# Reading an Antibody Interface on an Archaeal CutA Protein

The surface this antibody covers is a patchwork. One target helix offers Arg18 and Arg21 beside Gly22 and Asp25, and a second presents Ile70, Thr73 and Asn74. Nearby lie a loop with Pro11 and an acidic strand running from Asp50 to Glu52. The target is the divalent-cation tolerance protein CutA from a Euryarchaeota archaeon. The binder is an Fv: H: marks its heavy chain, L: its light chain, and numbers simply count along each chain.

Every structure here is modelled, and every verdict on binding comes from a computed interface score, not a measurement.

Target sequence: MDMRLVLVTHPSKEHAERITRGVIDAKLAACVLVTDVKSFYNWEGTLNEDDEVVTILKTSTDKVKMLKNIFETNHD

Starting design: VH: QVQLVQSGAEVKKPGASVKVSCKASGYNFTVYIMHWVRQAPGQRLEWMGDIFAWSTETGYNQKFKGRVTITRDTSASTAYMELSSLRSEDTAVYYCARQKLLAPDSWGQGTLVTVSS VL: DIVMTQSPLSLPVTPGEPASISCRSRQSLSDSKRFVALAWYLQKPGQSPQLLIYKVSNRASGVPDRFSGSGSGTDFTLKISRVEAEDVGVYYCFQMNHSPFTFGGGTKLEIK

## Where CDR-H2 and CDR-L1 meet the target

Q: Judge the H:Phe52Ile + L:Arg34Lys variant: does predicted binding to the target drop?

A: Yes, it drops by a large margin, and the starting design stays in place. H:Phe52, in CDR-H2, lies against target Arg18, Ile19 and Gly22. L:Arg34, in CDR-L1, pairs with target Glu52 and rests on Tyr41 and Trp43. The variant has no reliable modelled placement, so its new contacts can't be read. Losing the aromatic ring at 52 may matter, but the two swaps aren't separated.

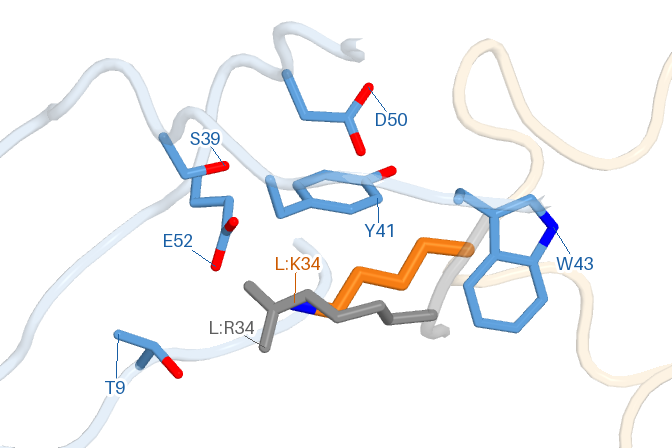
L:Arg34Lys, with the old side chain gray, the new one orange and target residues including Tyr41, Trp43 and Glu52 blue. Only one of the repeated predictions is pictured each time, with dashes for its possible hydrogen bonds; the description keeps to bonds found in a majority of the models.

Q: I hope you don't mind my asking, but does H:Ser55Pro + L:Ser32Glu + L:Ser99Ile reduce how well the binder is predicted to hold onto the target?

A: Yes, the hold is greatly reduced, and the variant is dropped. H:Ser55 in CDR-H2 touches target Gly22 and Asp25. L:Ser32 in CDR-L1 hydrogen-bonds to target Asp50 and Glu52, while L:Ser99 in CDR-L3 only grazes Glu14. Again the model offers no dependable placement. One plausible factor is L:Glu32, which would bring negative charge to an already acidic strand.

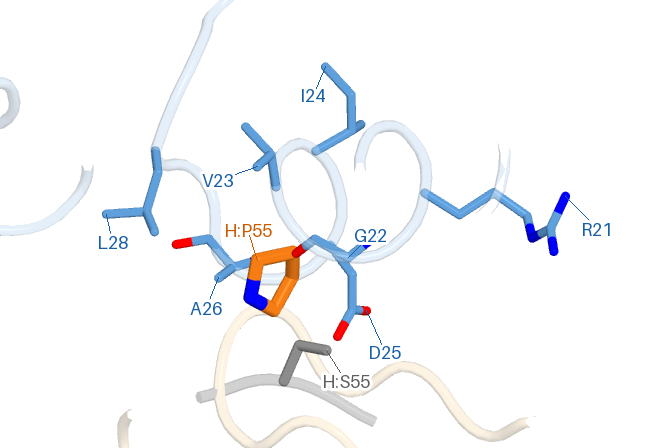
H:Ser55Pro laid onto the earlier design's pose, near target Gly22 and Asp25.

Q: What's the likely effect of L:Phe35Asn + L:Ser99Thr?

A: Likely no real change in predicted binding, so neither swap is kept. L:Phe35, in CDR-L1, packs against target Thr9, His10, Pro11, Glu52 and His75. Asparagine keeps only His10 and adds a hydrogen bond to Glu52. In CDR-L3, L:Thr99 gains contact and hydrogen bonds with Glu14. The new polar contacts may offset the lost aromatic packing.

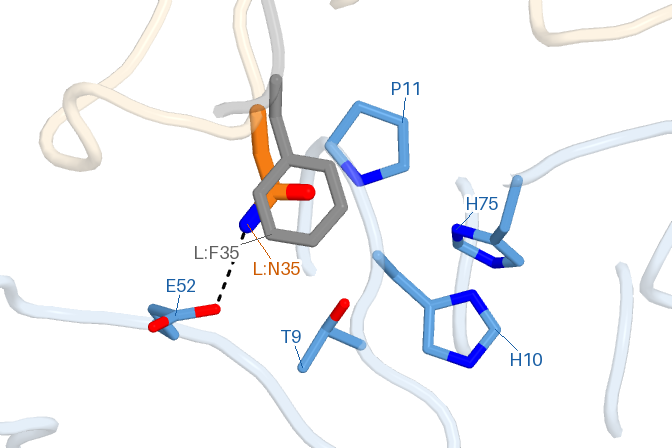
L:Phe35Asn beside target His10, Pro11 and Glu52.

## CDR-H1 and the charged tip of CDR-L1

Q: May I ask you to tell me whether the H:Tyr32Asn + H:Asp50Glu variant is predicted to bind the target less or more avidly than the best design so far?

A: Less avidly, so the starting design still leads. H:Tyr32 in CDR-H1 packs on target Thr73; asparagine makes only glancing contact there. H:Glu50 in CDR-H2 keeps the salt bridge to Arg18, but neighboring H:Glu57 loses its own bridge to that arginine. The smaller side chain at 32 probably covers less of the target, though the swaps came together.

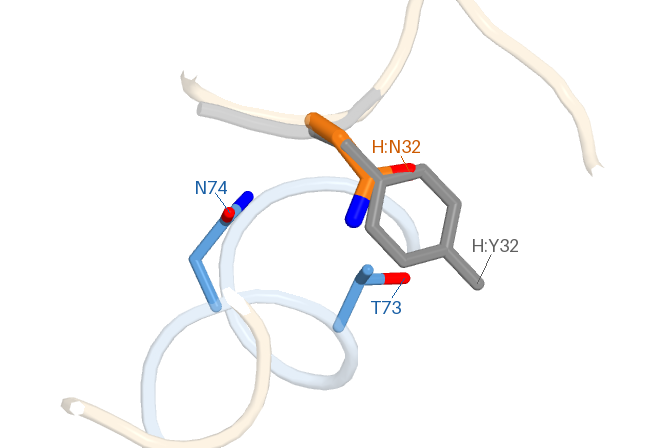
H:Tyr32Asn at target Thr73 and Asn74.

Q: Were the binder to carry L:Asp31Lys + L:Ala37Leu, how would it be expected to fare against the target relative to the best design so far?

A: Likely better, and both swaps are carried forward. In CDR-L1, L:Asp31 sits near target Asp51, negative facing negative. Lysine reverses the charge, though it makes only light contact with Asp50 and Asp51. L:Leu37, in the same loop, now just reaches Pro11, where alanine has no steady contact. Relief of the charge clash is a reasonable explanation, even though a few hydrogen bonds to Asn74 disappear elsewhere.

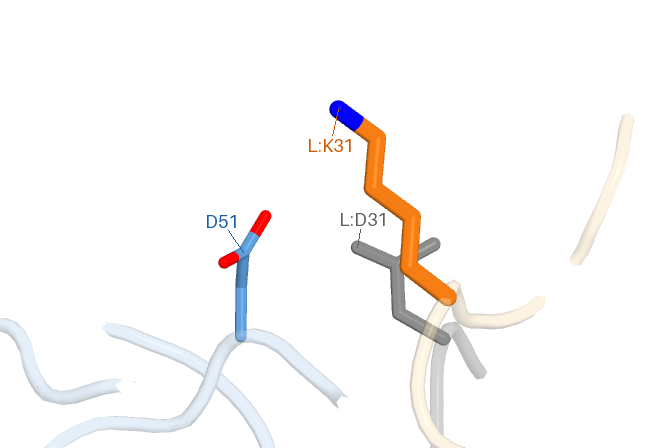
L:Asp31Lys facing target Asp51.

## CDR-H2 over the arginine helix

Q: Could H:Asp50Tyr + H:Glu57Trp + H:Thr58Asp weaken the predicted interaction with the target?

A: Yes, it likely weakens it severely, and the variant is set aside. All three positions are in CDR-H2. H:Asp50 bridges to target Arg18, H:Glu57 bridges to both Arg18 and Arg21, and H:Thr58 only brushes Arg18. The variant can't be placed with any certainty. Replacing two acids that face arginines likely costs more than one new acid at 58 returns.

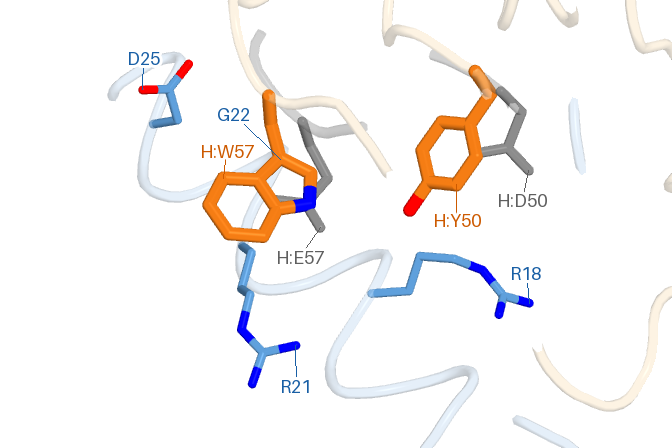
H:Glu57Trp and H:Asp50Tyr near target Arg18 and Arg21.

Q: Judge the H:Phe52Trp + H:Glu57Asp + L:Ser99Arg variant: does predicted binding to the target drop?

A: Yes, it drops, and the best design so far is unchanged. In CDR-H2, H:Trp52 gives up target Arg18 but reaches Ile70, while H:Asp57 keeps both salt bridges and loses packing on Arg21 and Gly22. In CDR-L3, L:Arg99 pairs with Glu14 yet sits close to Arg18, like charge near like. H:Ser55 and H:Thr56 also lose some contact with Asp25. No single cause can be isolated.

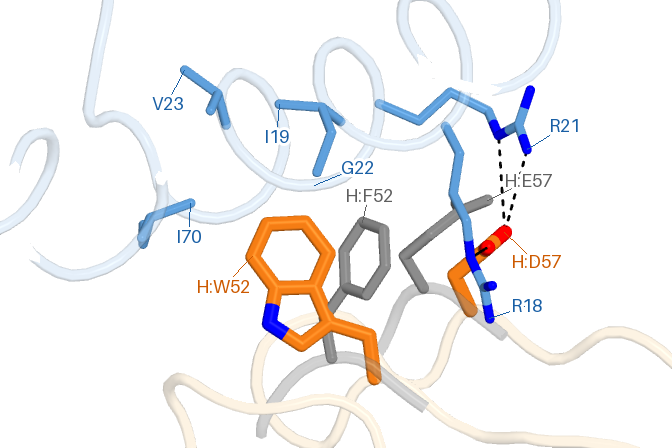
H:Phe52Trp and H:Glu57Asp around target Arg18, Ile19 and Gly22.

Q: I hope you don't mind my asking, but does H:Glu57Gly + H:Leu101Ile reduce how well the binder is predicted to hold onto the target?

A: Yes, the hold is reduced, and neither swap is kept. Glycine at 57 in CDR-H2 has no side chain to pair with target Arg18 and Arg21, so both salt bridges go. H:Ile101 in CDR-H3 keeps its backbone hydrogen bond with Thr73 but loses packing on Asp76. The missing charge is the likelier cause, though not a proven one.

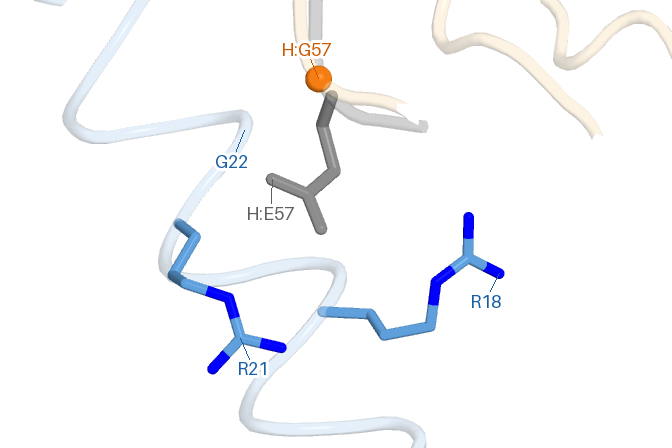
H:Glu57Gly at target Arg18, Arg21 and Gly22.

## CDR-H3 and CDR-H1 around Thr73 and Asn74

Q: What's the likely effect of H:Leu101Tyr + H:Leu102Tyr?

A: Likely a large gain in predicted binding, and both tyrosines are carried forward. These neighbors sit in CDR-H3. H:Tyr101 keeps the backbone pairing with target Thr73, adds a backbone hydrogen bond to Asn74, and packs on His75 as well as Asp76. H:Tyr102 turns a light touch into packing on Pro11 and Asn74, plus a backbone hydrogen bond to Asn74. Larger aromatic side chains probably cover this mixed surface better than leucines.

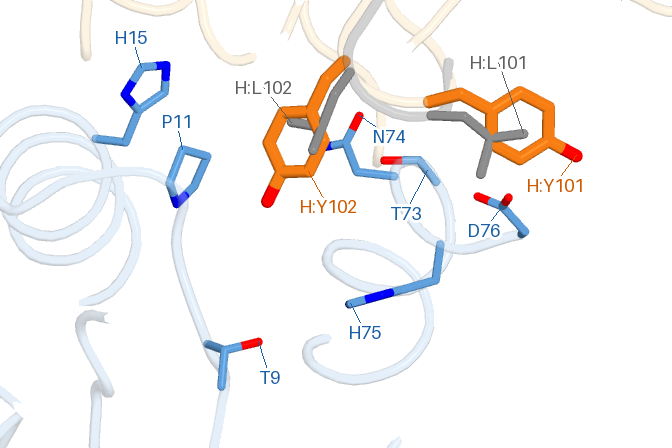
H:Leu101Tyr and H:Leu102Tyr among target Pro11, Thr73, Asn74 and His75.

Q: May I ask you to tell me whether the H:Tyr32Phe + L:Lys31Arg variant is predicted to bind the target less or more avidly than the best design so far?

A: Equally avidly, so the design stays as it is. H:Phe32 in CDR-H1 still packs on target Thr73, and L:Arg31 in CDR-L1 keeps the positive charge lightly touching Asp50 and Asp51. Both swaps preserve the main character of the side chain, which fits the flat result.

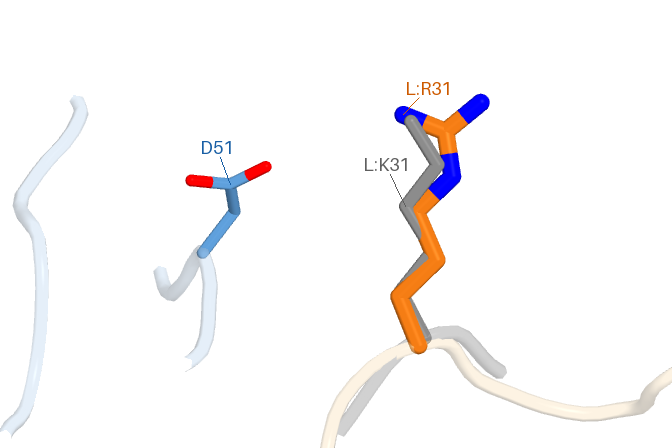
L:Lys31Arg near target Asp51.

Q: Were the binder to carry H:Tyr32Leu + H:Glu57Arg + H:Tyr102Phe, how would it be expected to fare against the target relative to the best design so far?

A: Likely far worse, and nothing is kept. H:Leu32 in CDR-H1 loses its packing on target Thr73. H:Arg57 in CDR-H2 sits near Arg21, positive against positive, although it finds a salt bridge to Asp25. H:Phe102 in CDR-H3 still packs well, on Pro11, His15 and His75. The reversed charge at 57 is a likely contributor, but the trio can't be untangled.

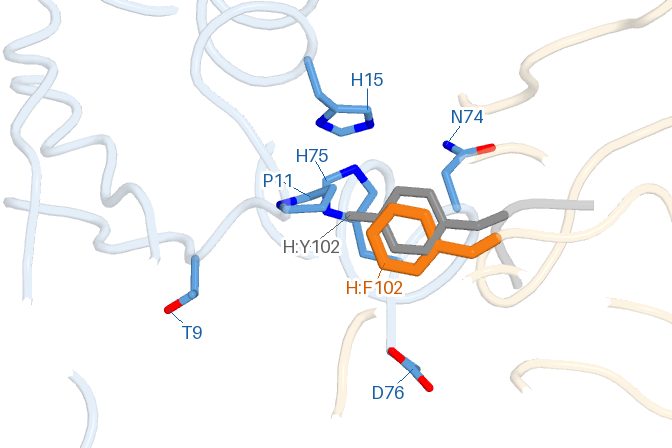
H:Tyr102Phe with target Pro11, His15, Asn74 and His75.

Q: Could H:Tyr32Thr + H:Thr58Leu weaken the predicted interaction with the target?

A: Yes, it likely weakens it, so the best design so far holds its place. H:Thr32 in CDR-H1 only skims target Thr73 and Asn74, where tyrosine packs on Thr73. H:Leu58 in CDR-H2 grazes Arg18 just as threonine does. The lost ring at 32 is therefore the more likely cause, despite new hydrogen bonds to Asn74 from the backbones of H:Val31 and H:Ile33.

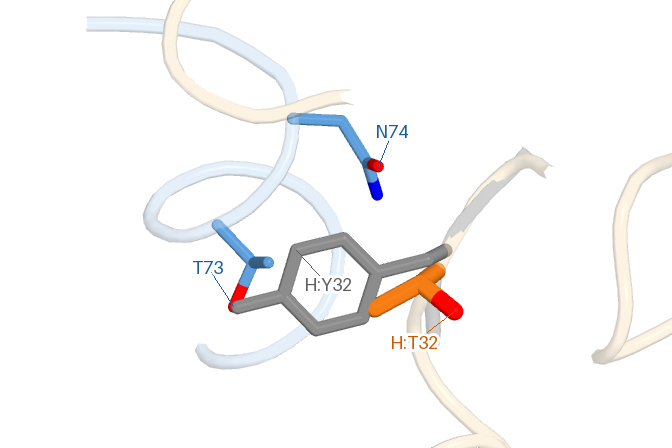
H:Tyr32Thr at target Thr73 and Asn74.

## The light-chain loops around Pro11, Glu14 and Glu52

Q: Judge the H:Pro104Phe + L:Asn97Phe + L:Ser99Tyr variant: does predicted binding to the target drop?

A: No, it climbs, and all three swaps are carried forward. In CDR-L3, L:Phe97 packs on target Pro11 and Ser12, and L:Tyr99 covers Glu14, His15 and Arg18; the residues they replace make only faint contact. H:Phe104 in CDR-H3 has no steady target contact, as before. The added aromatic surface in CDR-L3 may explain the gain, but the share of each swap is unknown.

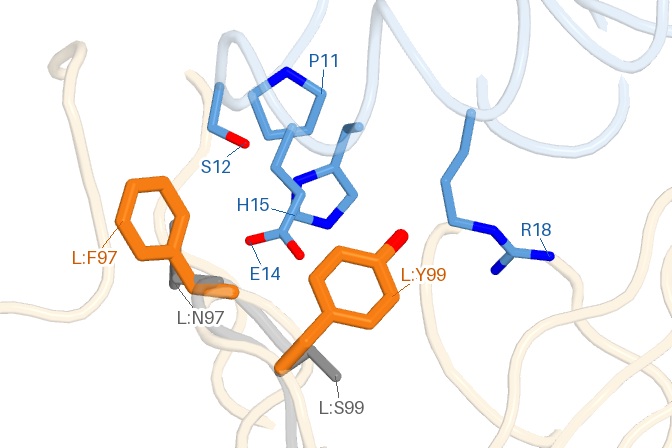
L:Asn97Phe and L:Ser99Tyr over target Pro11, Ser12, Glu14 and His15.

Q: I hope you don't mind my asking, but does H:Thr56Ser + L:Phe35Leu reduce how well the binder is predicted to hold onto the target?

A: No, the hold is essentially unaffected, and the swaps are not kept. H:Ser56 in CDR-H2 retains both hydrogen bonds to target Asp25, as its shared hydroxyl would suggest. L:Leu35 in CDR-L1 keeps Pro11 but gives up Thr9 and His10, with no visible penalty.

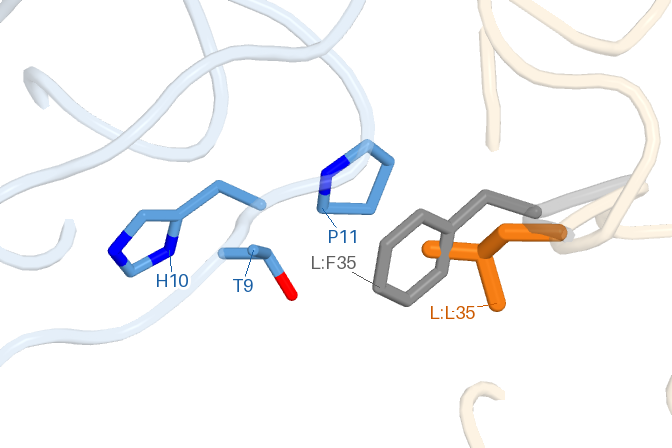
L:Phe35Leu beside target Thr9, His10 and Pro11.

Q: What's the likely effect of H:Lys100Arg + H:Tyr101Lys + L:Phe35Asn?

A: Likely no real change in predicted binding, so the design stands. In CDR-H3, H:Arg100 touches target Thr73 and Asn74 as lightly as lysine does. H:Lys101 keeps the backbone bonds to Thr73 and Asn74, trading packing on His75 for a salt bridge with Asp76. In CDR-L1, L:Asn35 loses all steady contact. The new charge pair may help balance the losses.

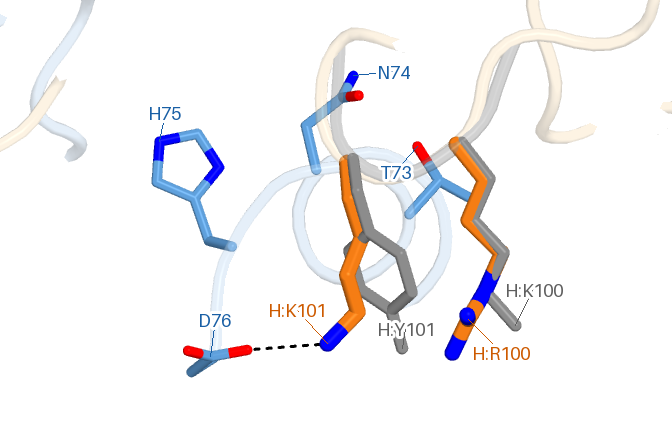
H:Tyr101Lys and H:Lys100Arg near target Thr73, Asn74 and Asp76.

Q: May I ask you to tell me whether the H:Gly59Trp + L:Ser32Phe variant is predicted to bind the target less or more avidly than the best design so far?

A: Less avidly, and the variant is dropped. H:Trp59 in CDR-H2 now packs on target Arg18, and L:Phe32 in CDR-L1 spreads over Pro11, Asp50, Asp51 and Glu52. Yet H:Glu57 loses its salt bridge to Arg18, and L:Lys31 loses one to Asp36. The added bulk may come at the expense of these charge pairs.

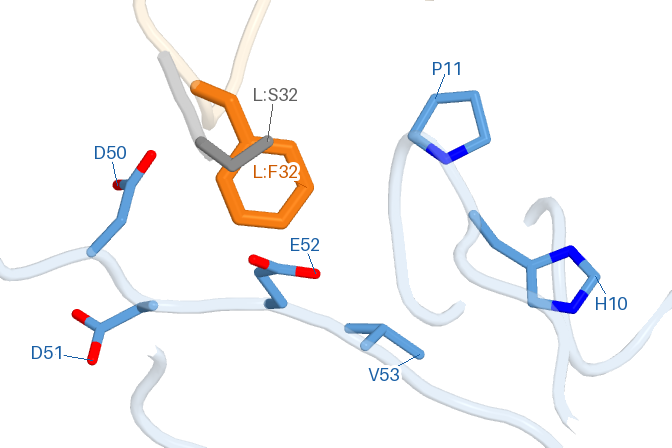
L:Ser32Phe against target Pro11, Asp50, Asp51 and Glu52.

Q: Were the binder to carry L:Arg34Lys + L:Tyr99Asp, how would it be expected to fare against the target relative to the best design so far?

A: Likely on par, so neither swap is kept. L:Lys34 in CDR-L1 exchanges the salt bridge with target Glu52 for a hydrogen bond to Thr9. L:Asp99 in CDR-L3 loses the contacts with Glu14, His15 and Arg18. The contacts alone don't explain why so much loss costs so little.

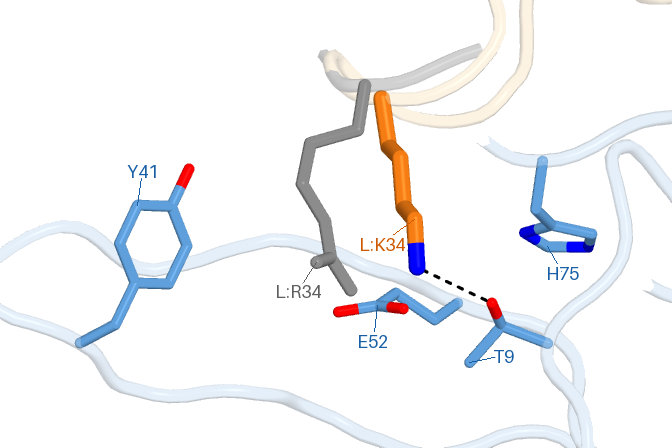
L:Arg34Lys near target Thr9 and Glu52.

Q: Could L:Arg34Met + L:Phe97Leu weaken the predicted interaction with the target?

A: Unlikely; it should stay similar, and the best design so far remains. L:Met34 in CDR-L1 is uncharged and has no steady contact, so the salt bridge to target Glu52 is gone. L:Leu97 in CDR-L3 still packs on Pro11 but leaves Ser12. Even the loss of L:Lys31's bridge to Asp36 brings no clear penalty, which the contacts don't account for.

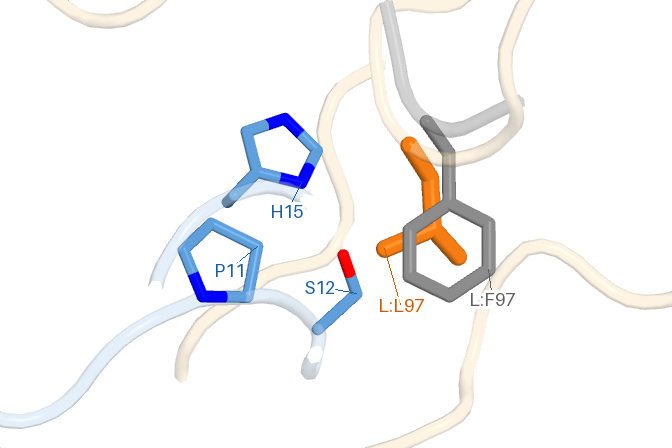
L:Phe97Leu near target Pro11 and Ser12.

The overall best is therefore the design carrying L:Asp31Lys + L:Ala37Leu + H:Leu101Tyr + H:Leu102Tyr + H:Pro104Phe + L:Asn97Phe + L:Ser99Tyr, predicted to bind far better than the start.

Final design: VH: QVQLVQSGAEVKKPGASVKVSCKASGYNFTVYIMHWVRQAPGQRLEWMGDIFAWSTETGYNQKFKGRVTITRDTSASTAYMELSSLRSEDTAVYYCARQKYYAFDSWGQGTLVTVSS VL: DIVMTQSPLSLPVTPGEPASISCRSRQSLSKSKRFVLLAWYLQKPGQSPQLLIYKVSNRASGVPDRFSGSGSGTDFTLKISRVEAEDVGVYYCFQMFHYPFTFGGGTKLEIK

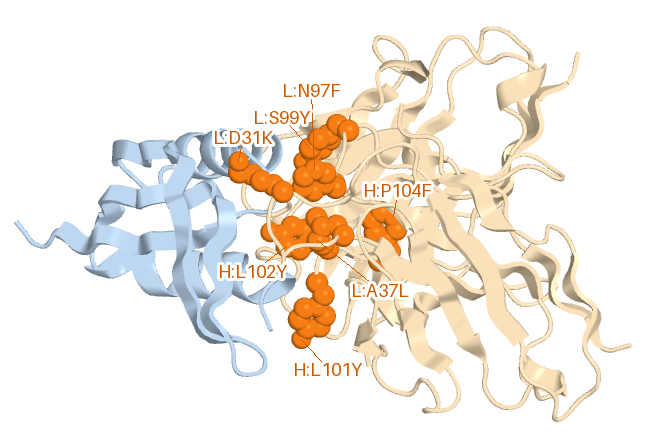
The whole final complex, with the target pale blue, the binder pale orange and the side chains that differ from the start shown as orange spheres.

## What this target wants from a binder

The predictions favor acids in CDR-H2 facing target Arg18 and Arg21. Every variant that changes H:Glu57 or H:Asp50 scores worse, even when an acid remains, though always with other swaps alongside. H:Phe52 also looks worth keeping, since neither isoleucine nor tryptophan appears in a successful variant.

At H:32, an aromatic ring suits Thr73: phenylalanine matches tyrosine, while asparagine, leucine and threonine all appear in losing variants. In CDR-H3, the tyrosine pair at 101 and 102 brings the largest predicted gain, although lysine at 101 also seems acceptable.

Near the acidic strand, the predictions favor a positive charge at L:31 and a small polar residue at L:32. Aromatics at L:97 and L:99 arrive with a gain, but later swaps there cost little, so neither looks essential. L:34 and L:35 are similarly forgiving in the later designs.

What to avoid, with due doubt where swaps came together: positive charge facing the arginines, negative charge beside the acidic strand, and bulk at H:59 or L:32 that may disturb neighboring salt bridges.